Designing an antibody against the RNA-binding protein KhpA

How can one binder suit a surface that mixes acidic and basic side chains with exposed backbone and small hydrophobic patches? That is the problem posed by this site on KhpA from Acidobacteriota, and the binder here is an antibody Fv. Structures and effects on binding alike are a model's predictions, presumably reasonable but never measured.

Target, possibly a single domain of the protein: MNFEAFVTDVLTPVLDHPEALRVEVKGEGRKMDVLIFAEPKDRGRIIGKGGRMISSLRTLAKAAGEKAGLNVSLELYDGDEPRER

Starting design: VH: EVQLQESGPSLVKPSQTLSLTCSVTGDSITSNRLSWIRKFPGNKLEYMGYIFSERYTYYHPSLKSRISITRDTSKNQYYLQLNSVTTEDTATYYCASVDGEVWGAGTTVTVSS VL: DIVLTQSPATLSVTPGDSVSLSCRASQSIGEVLHWYQQKSHESPRLLIKYAAQRLSGIPSRFSGSGSGTDFTLSINSVETEDFGMYFCQQTLQGPRTFGGGTKLEIK

Modelled complex:
Amino acid sequence: MNFEAFVTDVLTPVLDHPEALRVEVKGEGRKMDVLIFAEPKDRGRIIGKGGRMISSLRTLAKAAGEKAGLNVSLELYDGDEPRER
Amino acid sequence: EVQLQESGPSLVKPSQTLSLTCSVTGDSITSNRLSWIRKFPGNKLEYMGYIFSERYTYYHPSLKSRISITRDTSKNQYYLQLNSVTTEDTATYYCASVDGEVWGAGTTVTVSS
Amino acid sequence: DIVLTQSPATLSVTPGDSVSLSCRASQSIGEVLHWYQQKSHESPRLLIKYAAQRLSGIPSRFSGSGSGTDFTLSINSVETEDFGMYFCQQTLQGPRTFGGGTKLEIK
């Protein structure tokens, strides 16, 4: 599964600033980390009420990863100064 | 099944650099994402920062000028370096997964002359 | 910085009592608040995430509620193993911050 494309497709319709969305995917062996960067004002929308949006994204990513033999984690960057690539 | 363990000196002199290691054992998604938290005397907790990968770190603004969080993936270890310490840096230091679900046992560091 | 204010600072109870611990945020954090327990000589243990989601393995006597600025951790029928410190934490906006803690102690 292309986790960058998957997360982007899910989040774009719900963000006020989808143009600021960036998804970084890093793999090491069986581990795969997905880090989401977004406009600070959009973080609450990515998390969702009761954390349901971000929890659902983690669950789907983990399930898809398990099918491919991967251990996937997903995290939203919550700092004030996004890093350059 | 994931375990985290801090190691390093228990005593550091003012103006020196505090260097701690977090060793990760077990197969875990947290081995690529790790945070450092400290607990001061008086039970105040401070989130010091985290590392997602070698390119992506977050540091508490008050520590940004003197903190470094790094990792060595070949050794499955993460490192905390805190420069120019003062007695106000005396605390118990923890490494933990970024989601807070797994914590090390903690290591107490005293900064004293 | 988002300041989390916990009250009371100390809560003295008898096992079997039901209690509520308060955490108040200096600005709205939605539901992005988490609760930890820390017993003497132990590391913090995550109990509740996102205001009300109890982690697997956490006894059902623990529950969380609230949104915006006011949050509550409830313990229905306190057991002797529950005594210790309780901390709230927000992760909506950096720096991630903790409350000052509530000490739950035996009366």

Numbering runs sequentially along each chain, not by an antibody scheme. Binder residues are marked heavy or light, and unmarked residues are the target's. At the start, the heavy chain covers strand residues such as D33, L35 and E75, the light chain meets helical I47 and loop residue G50, and both reach D78. Each candidate is made from the best design so far and compared with it.

1. Q: Is heavy V98->I good or bad for binding? A: Neither, by prediction, so the valine stays. In CDR-H3, it only grazes E75, and isoleucine finds no lasting contact. Heavy S28 and heavy N32 lose contacts with K31 and D33, at no evident net cost.

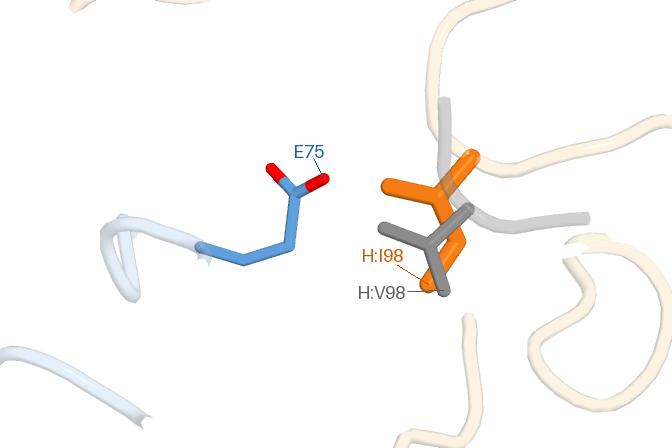
Heavy V98->I near E75, with the old side chain gray, the new one orange and target residues blue. The close-ups each come from a single predicted structure, whose polar contacts are dashed; the text counts only contacts that most of the models share.

2. Q: Would you expect heavy R55->H to destabilise the complex? A: No, the complex is likely stabilised, and this becomes the best design so far. The CDR-H2 arginine holds a positive charge near K26, whereas the mostly neutral histidine rests against that lysine. Relief of repulsion is a plausible reason. Heavy Y50 also gains contact with D78, while CDR-H1 loses some of its contacts.

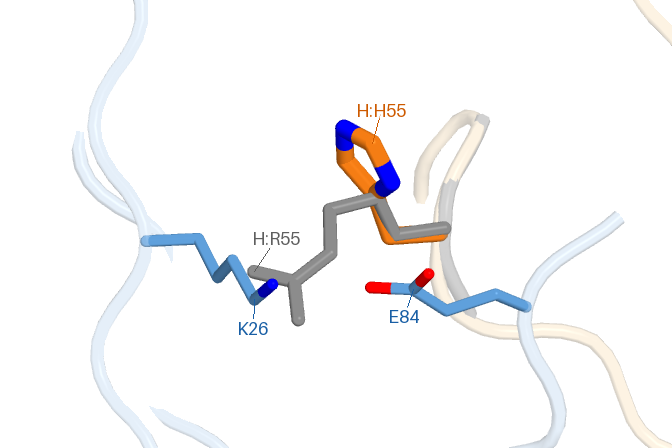
Heavy R55->H with K26 and E84, the old binder laid onto the new pose.

3. Q: Will the target be bound less tightly after light L92->D? A: Yes, far less tightly by prediction, and the swap is dropped. The CDR-L3 leucine lies against helical R43 and hydrogen-bonds to it through its own backbone. With aspartate, the model cannot place the binder reliably. An acid beside arginine looks attractive, but the leucine probably supplies a nonpolar surface that a short, charged group cannot.

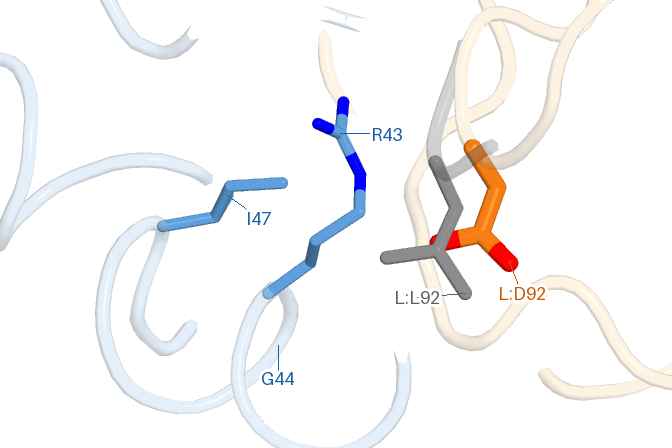
Light L92->D with R43, G44 and I47.

4. Q: Does heavy S53->Y help or harm binding? A: It is predicted to harm it, so serine stays. The CDR-H2 serine just brushes D33, while tyrosine touches E28 and D33 and hydrogen-bonds to the latter. However, heavy F52 loses contact with S73. The bulky ring may disturb its neighbour's fit, though the contacts do not settle the cause.

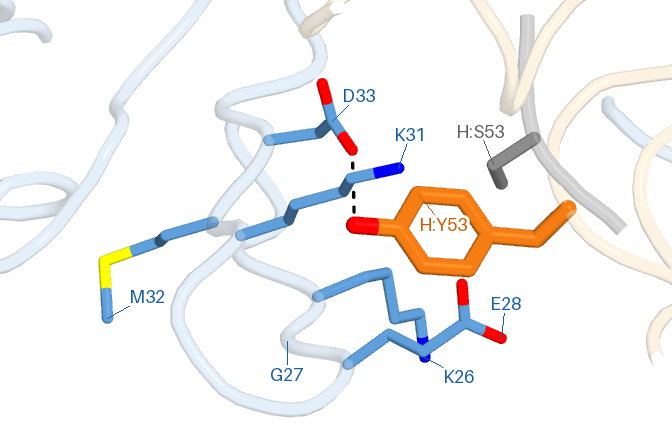
Heavy S53->Y with nearby target residues including E28, K31 and D33.

5. Q: Should heavy R33->Q with light R96->Y destabilise the complex? A: Yes, it is likely destabilised, and neither swap is kept. The arginines, in CDR-H1 and CDR-L3, form salt bridges with E75 and D78 respectively. Glutamine still touches E75 and tyrosine hydrogen-bonds to D78, but neither offers an opposite charge. That loss probably outweighs removing the repulsion between heavy R33 and R58, although the swaps cannot be judged separately.

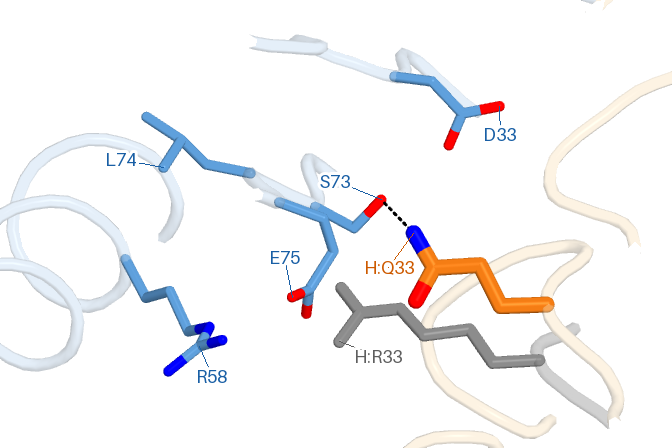
Heavy R33->Q with nearby target residues including R58, S73 and E75.

6. Q: Does light L92->Q loosen the hold on the target? A: Yes, the predicted hold is looser, so leucine stays. Glutamine keeps the backbone hydrogen bond to R43, and light T91 adds another, but the snug side-chain contact with R43 disappears. Together with the aspartate result, this suggests that the position favors a nonpolar side chain.

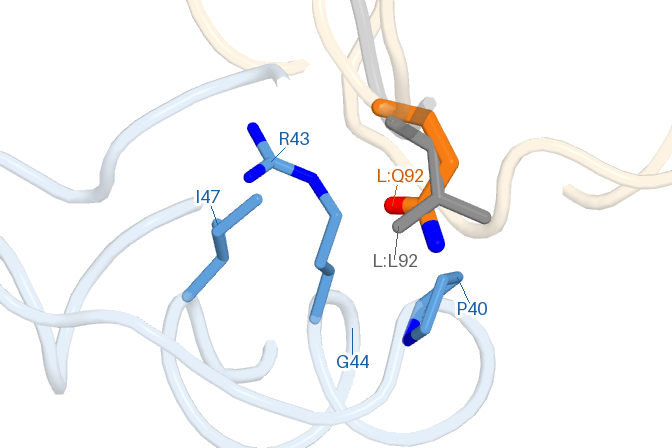
Light L92->Q with P40, R43, G44 and I47.

7. Q: Are heavy Y56->F, heavy Y58->T and light Y50->D together good or bad for binding? A: Very bad, the model predicts, and all are discarded. In CDR-H2, heavy Y56 lies against K26, L35 and P82, and heavy Y58 against the loop from Y77 to G79. In CDR-L2, light Y50 covers I47, G50 and G51. The candidate has no dependable bound arrangement. Removing rings from both chains may strip away too much contact, but no single swap can be blamed.

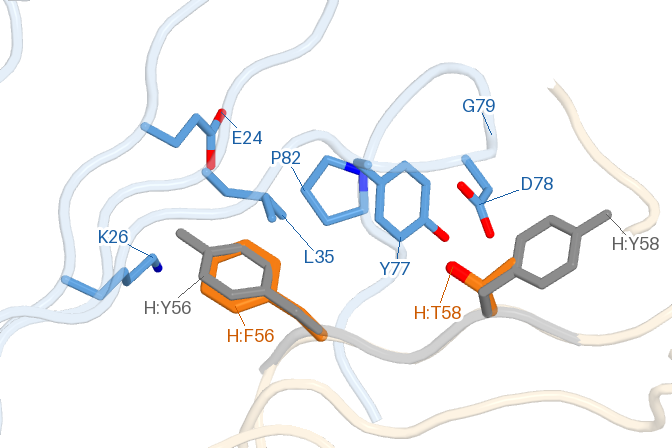
Heavy Y56->F and heavy Y58->T with target residues including K26, L35 and Y77, the candidate laid onto the earlier design's pose.

8. Q: Would you expect light Y50->W to make the complex less stable? A: Yes, it is likely less stable, so tyrosine stays. Tryptophan covers the same I47, G50 and G51, and light G94 gains a backbone hydrogen bond with D78. These contacts do not explain the decline.

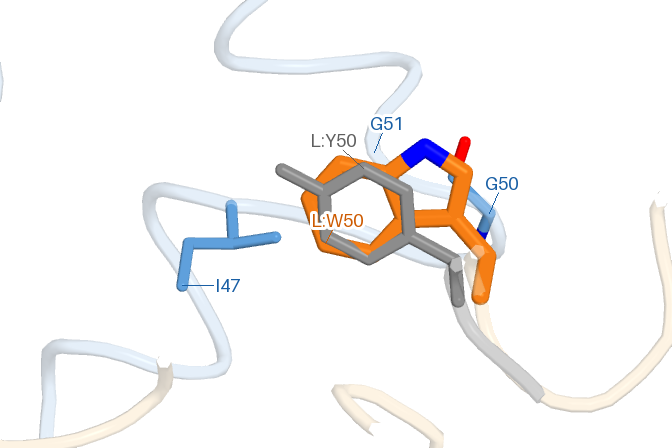
Light Y50->W with I47, G50 and G51.

9. Q: Will the target be bound less tightly after heavy E54->S and heavy V98->K? A: No, more tightly by prediction, and both swaps enter the best design so far. The CDR-H2 glutamate sits near the similarly charged E28, and serine removes that clash without making a lasting contact. At heavy position 98, neither valine nor lysine steadily touches the target. Elsewhere, heavy R33 gains a hydrogen bond to the L76 backbone. Less negative charge facing acidic strands may be the benefit, but neither swap is tested alone.

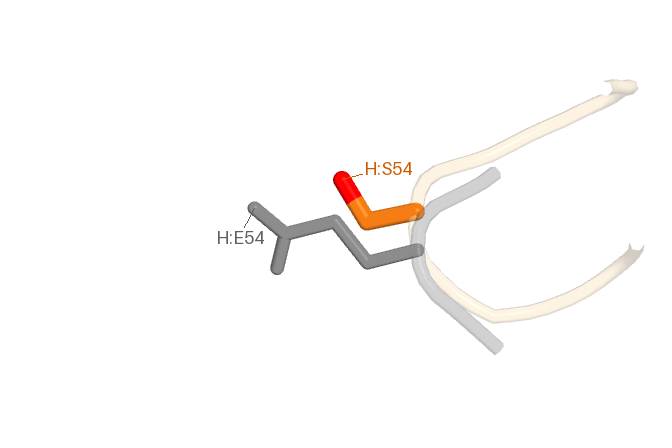
Heavy E54->S, with no target residue close enough to be drawn.

10. Q: Good or bad for binding: heavy S31->A, heavy R33->Y and heavy F52->L? A: Neither, in the model, and the set is not kept. The CDR-H1 serine only skims the target, and alanine makes no stable contact. Tyrosine gives up the arginine's salt bridge with E75 and its repulsion with R58, instead touching E75 and hydrogen-bonding to S73. In CDR-H2, phenylalanine spans D33, L35 and S73 to E75, while leucine retains only L35. The binder shifts, and the backbones of heavy S53 and heavy S54 bond to D33, perhaps offsetting the losses.

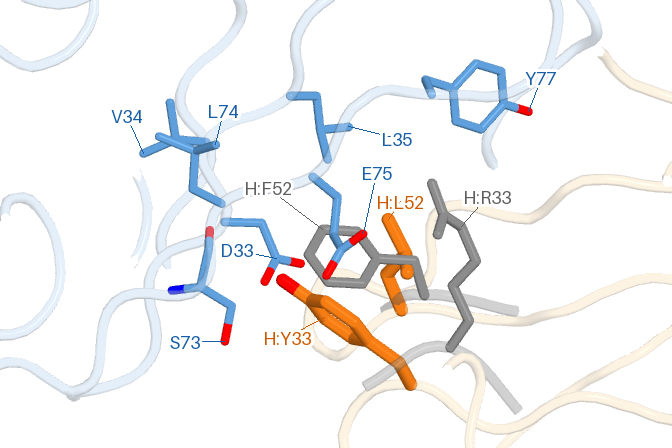
Heavy F52->L and heavy R33->Y with target residues including L35, S73 and E75.

11. Q: Is light Y50->S expected to destabilise the complex? A: Yes, it likely does, and the swap is dropped. Serine reaches G50 but loses tyrosine's contact with I47 and G51. A new salt bridge from heavy D99 to R58 apparently does not compensate. Since tryptophan also fares worse, this patch seems to suit tyrosine's particular size and shape.

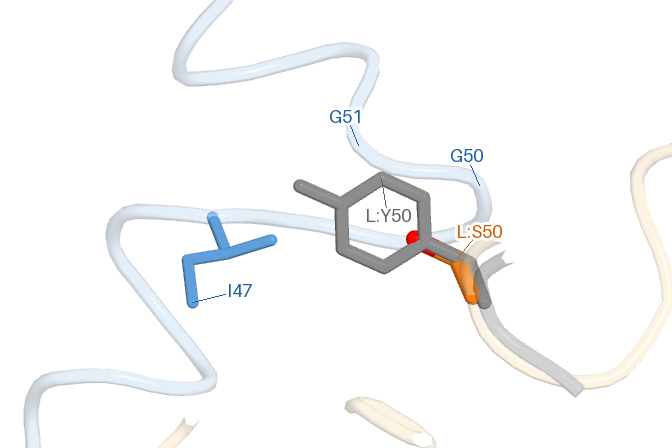
Light Y50->S with I47, G50 and G51.

12. Q: Will heavy F52->L, heavy S53->Q and light I29->V weaken the grip on the target? A: No, the predicted grip is tighter, and all are carried into the best design so far. The binder shifts, and leucine keeps only D33 and E75 from phenylalanine's broad footprint. Where serine touched just D33, glutamine lies along K31 and S73, hydrogen-bonds to the backbones of M32 and N71, and bonds to D33 through its own backbone. Heavy S54 now meets K26 and G27. The CDR-L1 position makes no lasting contact before or after. A slim, flexible amide suits exposed strand backbone and may explain the gain, but its effect is not isolated.

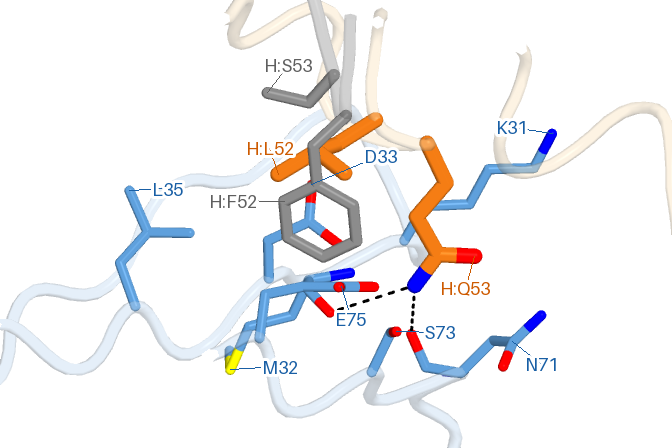
Heavy F52->L and heavy S53->Q with target residues including M32, D33, N71 and E75.

13. Q: Do heavy Y58->Q, light L92->I and light Q93->E help or harm binding? A: They are predicted to harm it greatly, and none is kept. Glutamine still touches Y77 and hydrogen-bonds to D78, but loses the ring's broad cover of D78 and G79. Isoleucine preserves leucine's contacts with R43. In CDR-L3, light Q93 hardly engages the target, whereas glutamate puts negative charge near D80. Heavy Y50 also loosens from D78. The lost ring and the new repulsion are both plausible causes.

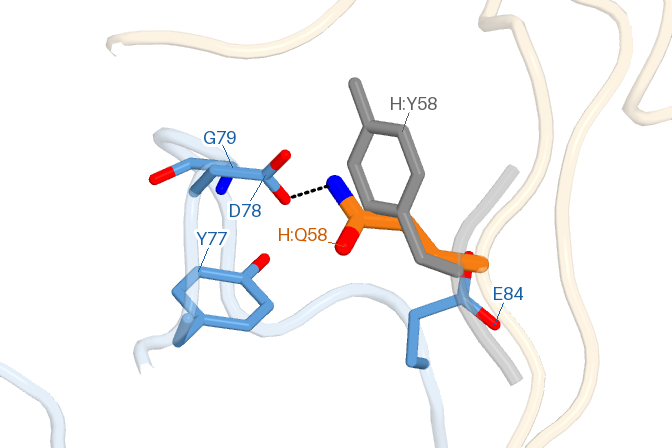
Heavy Y58->Q with Y77, D78, G79 and E84.

14. Q: Would you expect heavy T57->R with light L92->Y to destabilise the complex? A: Yes, it is likely destabilised, so both are dropped. In CDR-H2, arginine keeps threonine's backbone hydrogen bond to Y77. Tyrosine keeps leucine's contacts with R43 and adds a hydrogen bond to the P40 backbone. With no contact evidently lost, the reason is unclear.

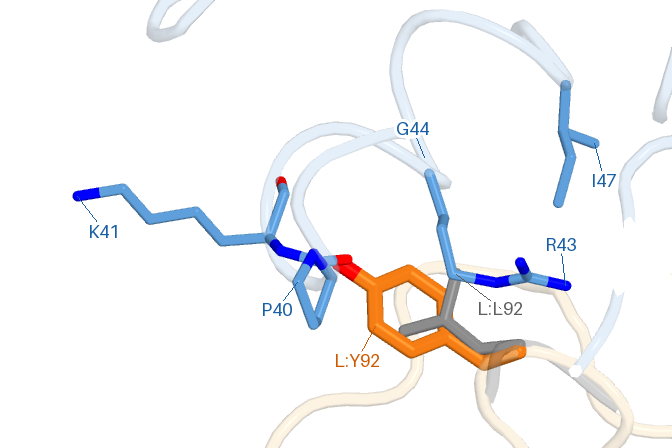
Light L92->Y with target residues including P40, R43 and I47.

15. Q: Will the target be bound less tightly after heavy L52->V, heavy S54->Y and light G94->R? A: Yes, much less tightly by prediction, and the set is discarded. The binder shifts, and valine meets L35 and Y77 instead of D33 and E75. Tyrosine trades serine's close fit with K26, G27 and D33 for a hydrogen bond to E28. Where the CDR-L3 glycine merely brushed D78, arginine bonds to its backbone and pairs with D80, but also approaches the positive R43. Heavy Q53 loses K31 and M32, suggesting that the fit along the strand has been disrupted.

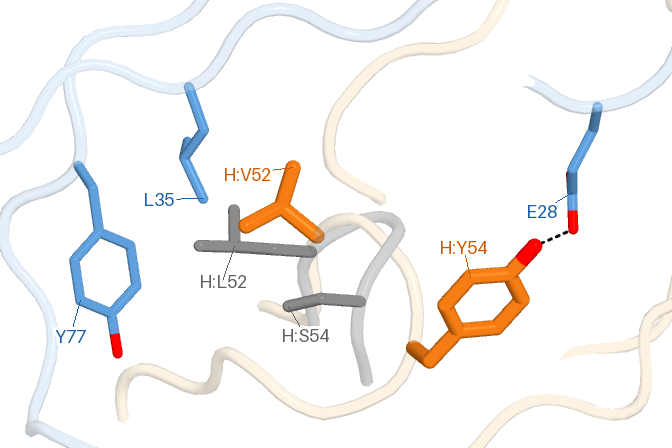
Heavy S54->Y and heavy L52->V with E28, L35 and Y77, the old binder laid onto the new pose.

16. Q: Are heavy Y50->R, heavy Y56->F and light R96->E good or bad for binding? A: Bad, according to the model, and none is retained. The CDR-H2 arginine replaces tyrosine's hydrogen bonds and contact with D78 by salt bridges to E75 and D78. Phenylalanine keeps the contacts with K26, L35 and Y77. Glutamate turns light R96's attraction to D78 into repulsion. Salt bridges from heavy K98 to E75 and framework heavy R71 to E28, present in the best design so far, also vanish. The charge reversal is a likely contributor, though not tested alone.

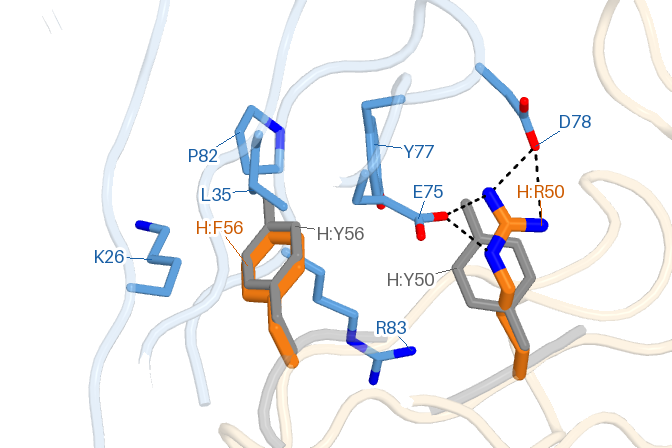
Heavy Y56->F and heavy Y50->R with target residues including L35, E75, Y77 and D78.

17. Q: Should light L92->I with light Q93->K destabilise the complex? A: No, stability likely stays about the same, and the best design so far stands. Isoleucine reproduces leucine's contacts with R43, and lysine touches P40, which glutamine only grazed. Isoleucine thus appears tolerable, which points to the other swaps as the trouble in candidate 13.

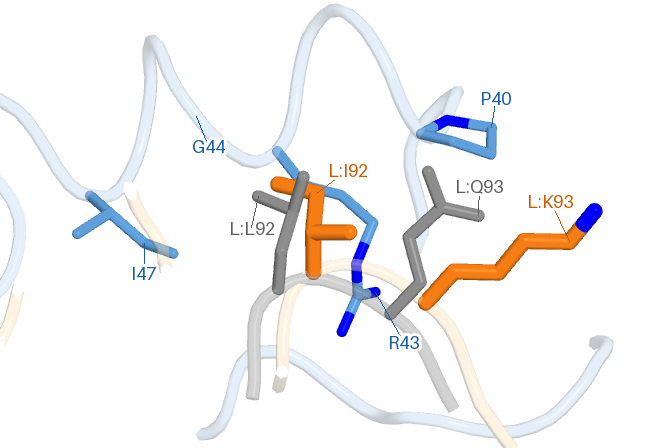
Light L92->I and light Q93->K with P40, R43, G44 and I47.

The best design overall is candidate 12, predicted to bind far better than the start. It carries heavy F52->L, S53->Q, E54->S, R55->H and V98->K, together with light I29->V.

Final design: VH: EVQLQESGPSLVKPSQTLSLTCSVTGDSITSNRLSWIRKFPGNKLEYMGYILQSHYTYYHPSLKSRISITRDTSKNQYYLQLNSVTTEDTATYYCASKDGEVWGAGTTVTVSS VL: DIVLTQSPATLSVTPGDSVSLSCRASQSVGEVLHWYQQKSHESPRLLIKYAAQRLSGIPSRFSGSGSGTDFTLSINSVETEDFGMYFCQQTLQGPRTFGGGTKLEIK

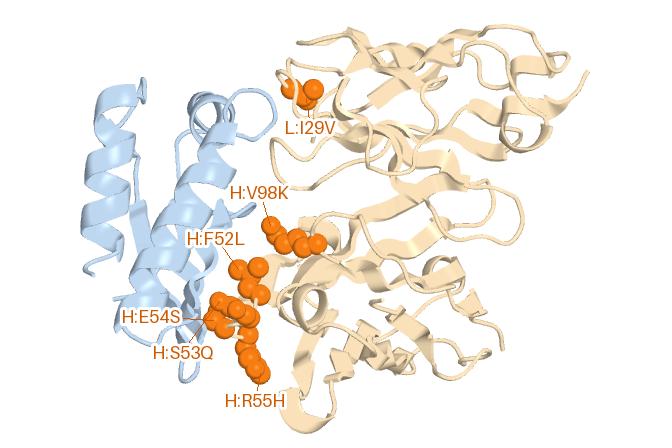
The whole final complex, with the target pale blue, the binder pale orange and side chains that differ from the start as orange spheres.

What does this target want from a binder? Along its strands, the predictions favor a largely uncharged CDR-H2: leucine at heavy 52, glutamine at heavy 53 to reach exposed backbone, a small serine at heavy 54 beside D33, and histidine rather than arginine at heavy 55. They favor positive partners for the acids, with heavy R33 and heavy K98 at E75, heavy R71 at E28 and light R96 at D78. Tyrosines at heavy 50, 56 and 58 cover L35 and the Y77 to G79 loop. Much of this support comes from combined swaps or modelled contacts, so individual contributions remain uncertain.

Single swaps give clearer evidence on the light chain, where the predictions favor tyrosine at light 50 over I47, G50 and G51, and an aliphatic side chain at light 92 against R43. They disfavor aspartate or glutamine at light 92 and tyrosine at heavy 53. More tentatively, they argue against a bulky ring at heavy 54, losing the ring at heavy 58, and acids facing E28, D78 or D80.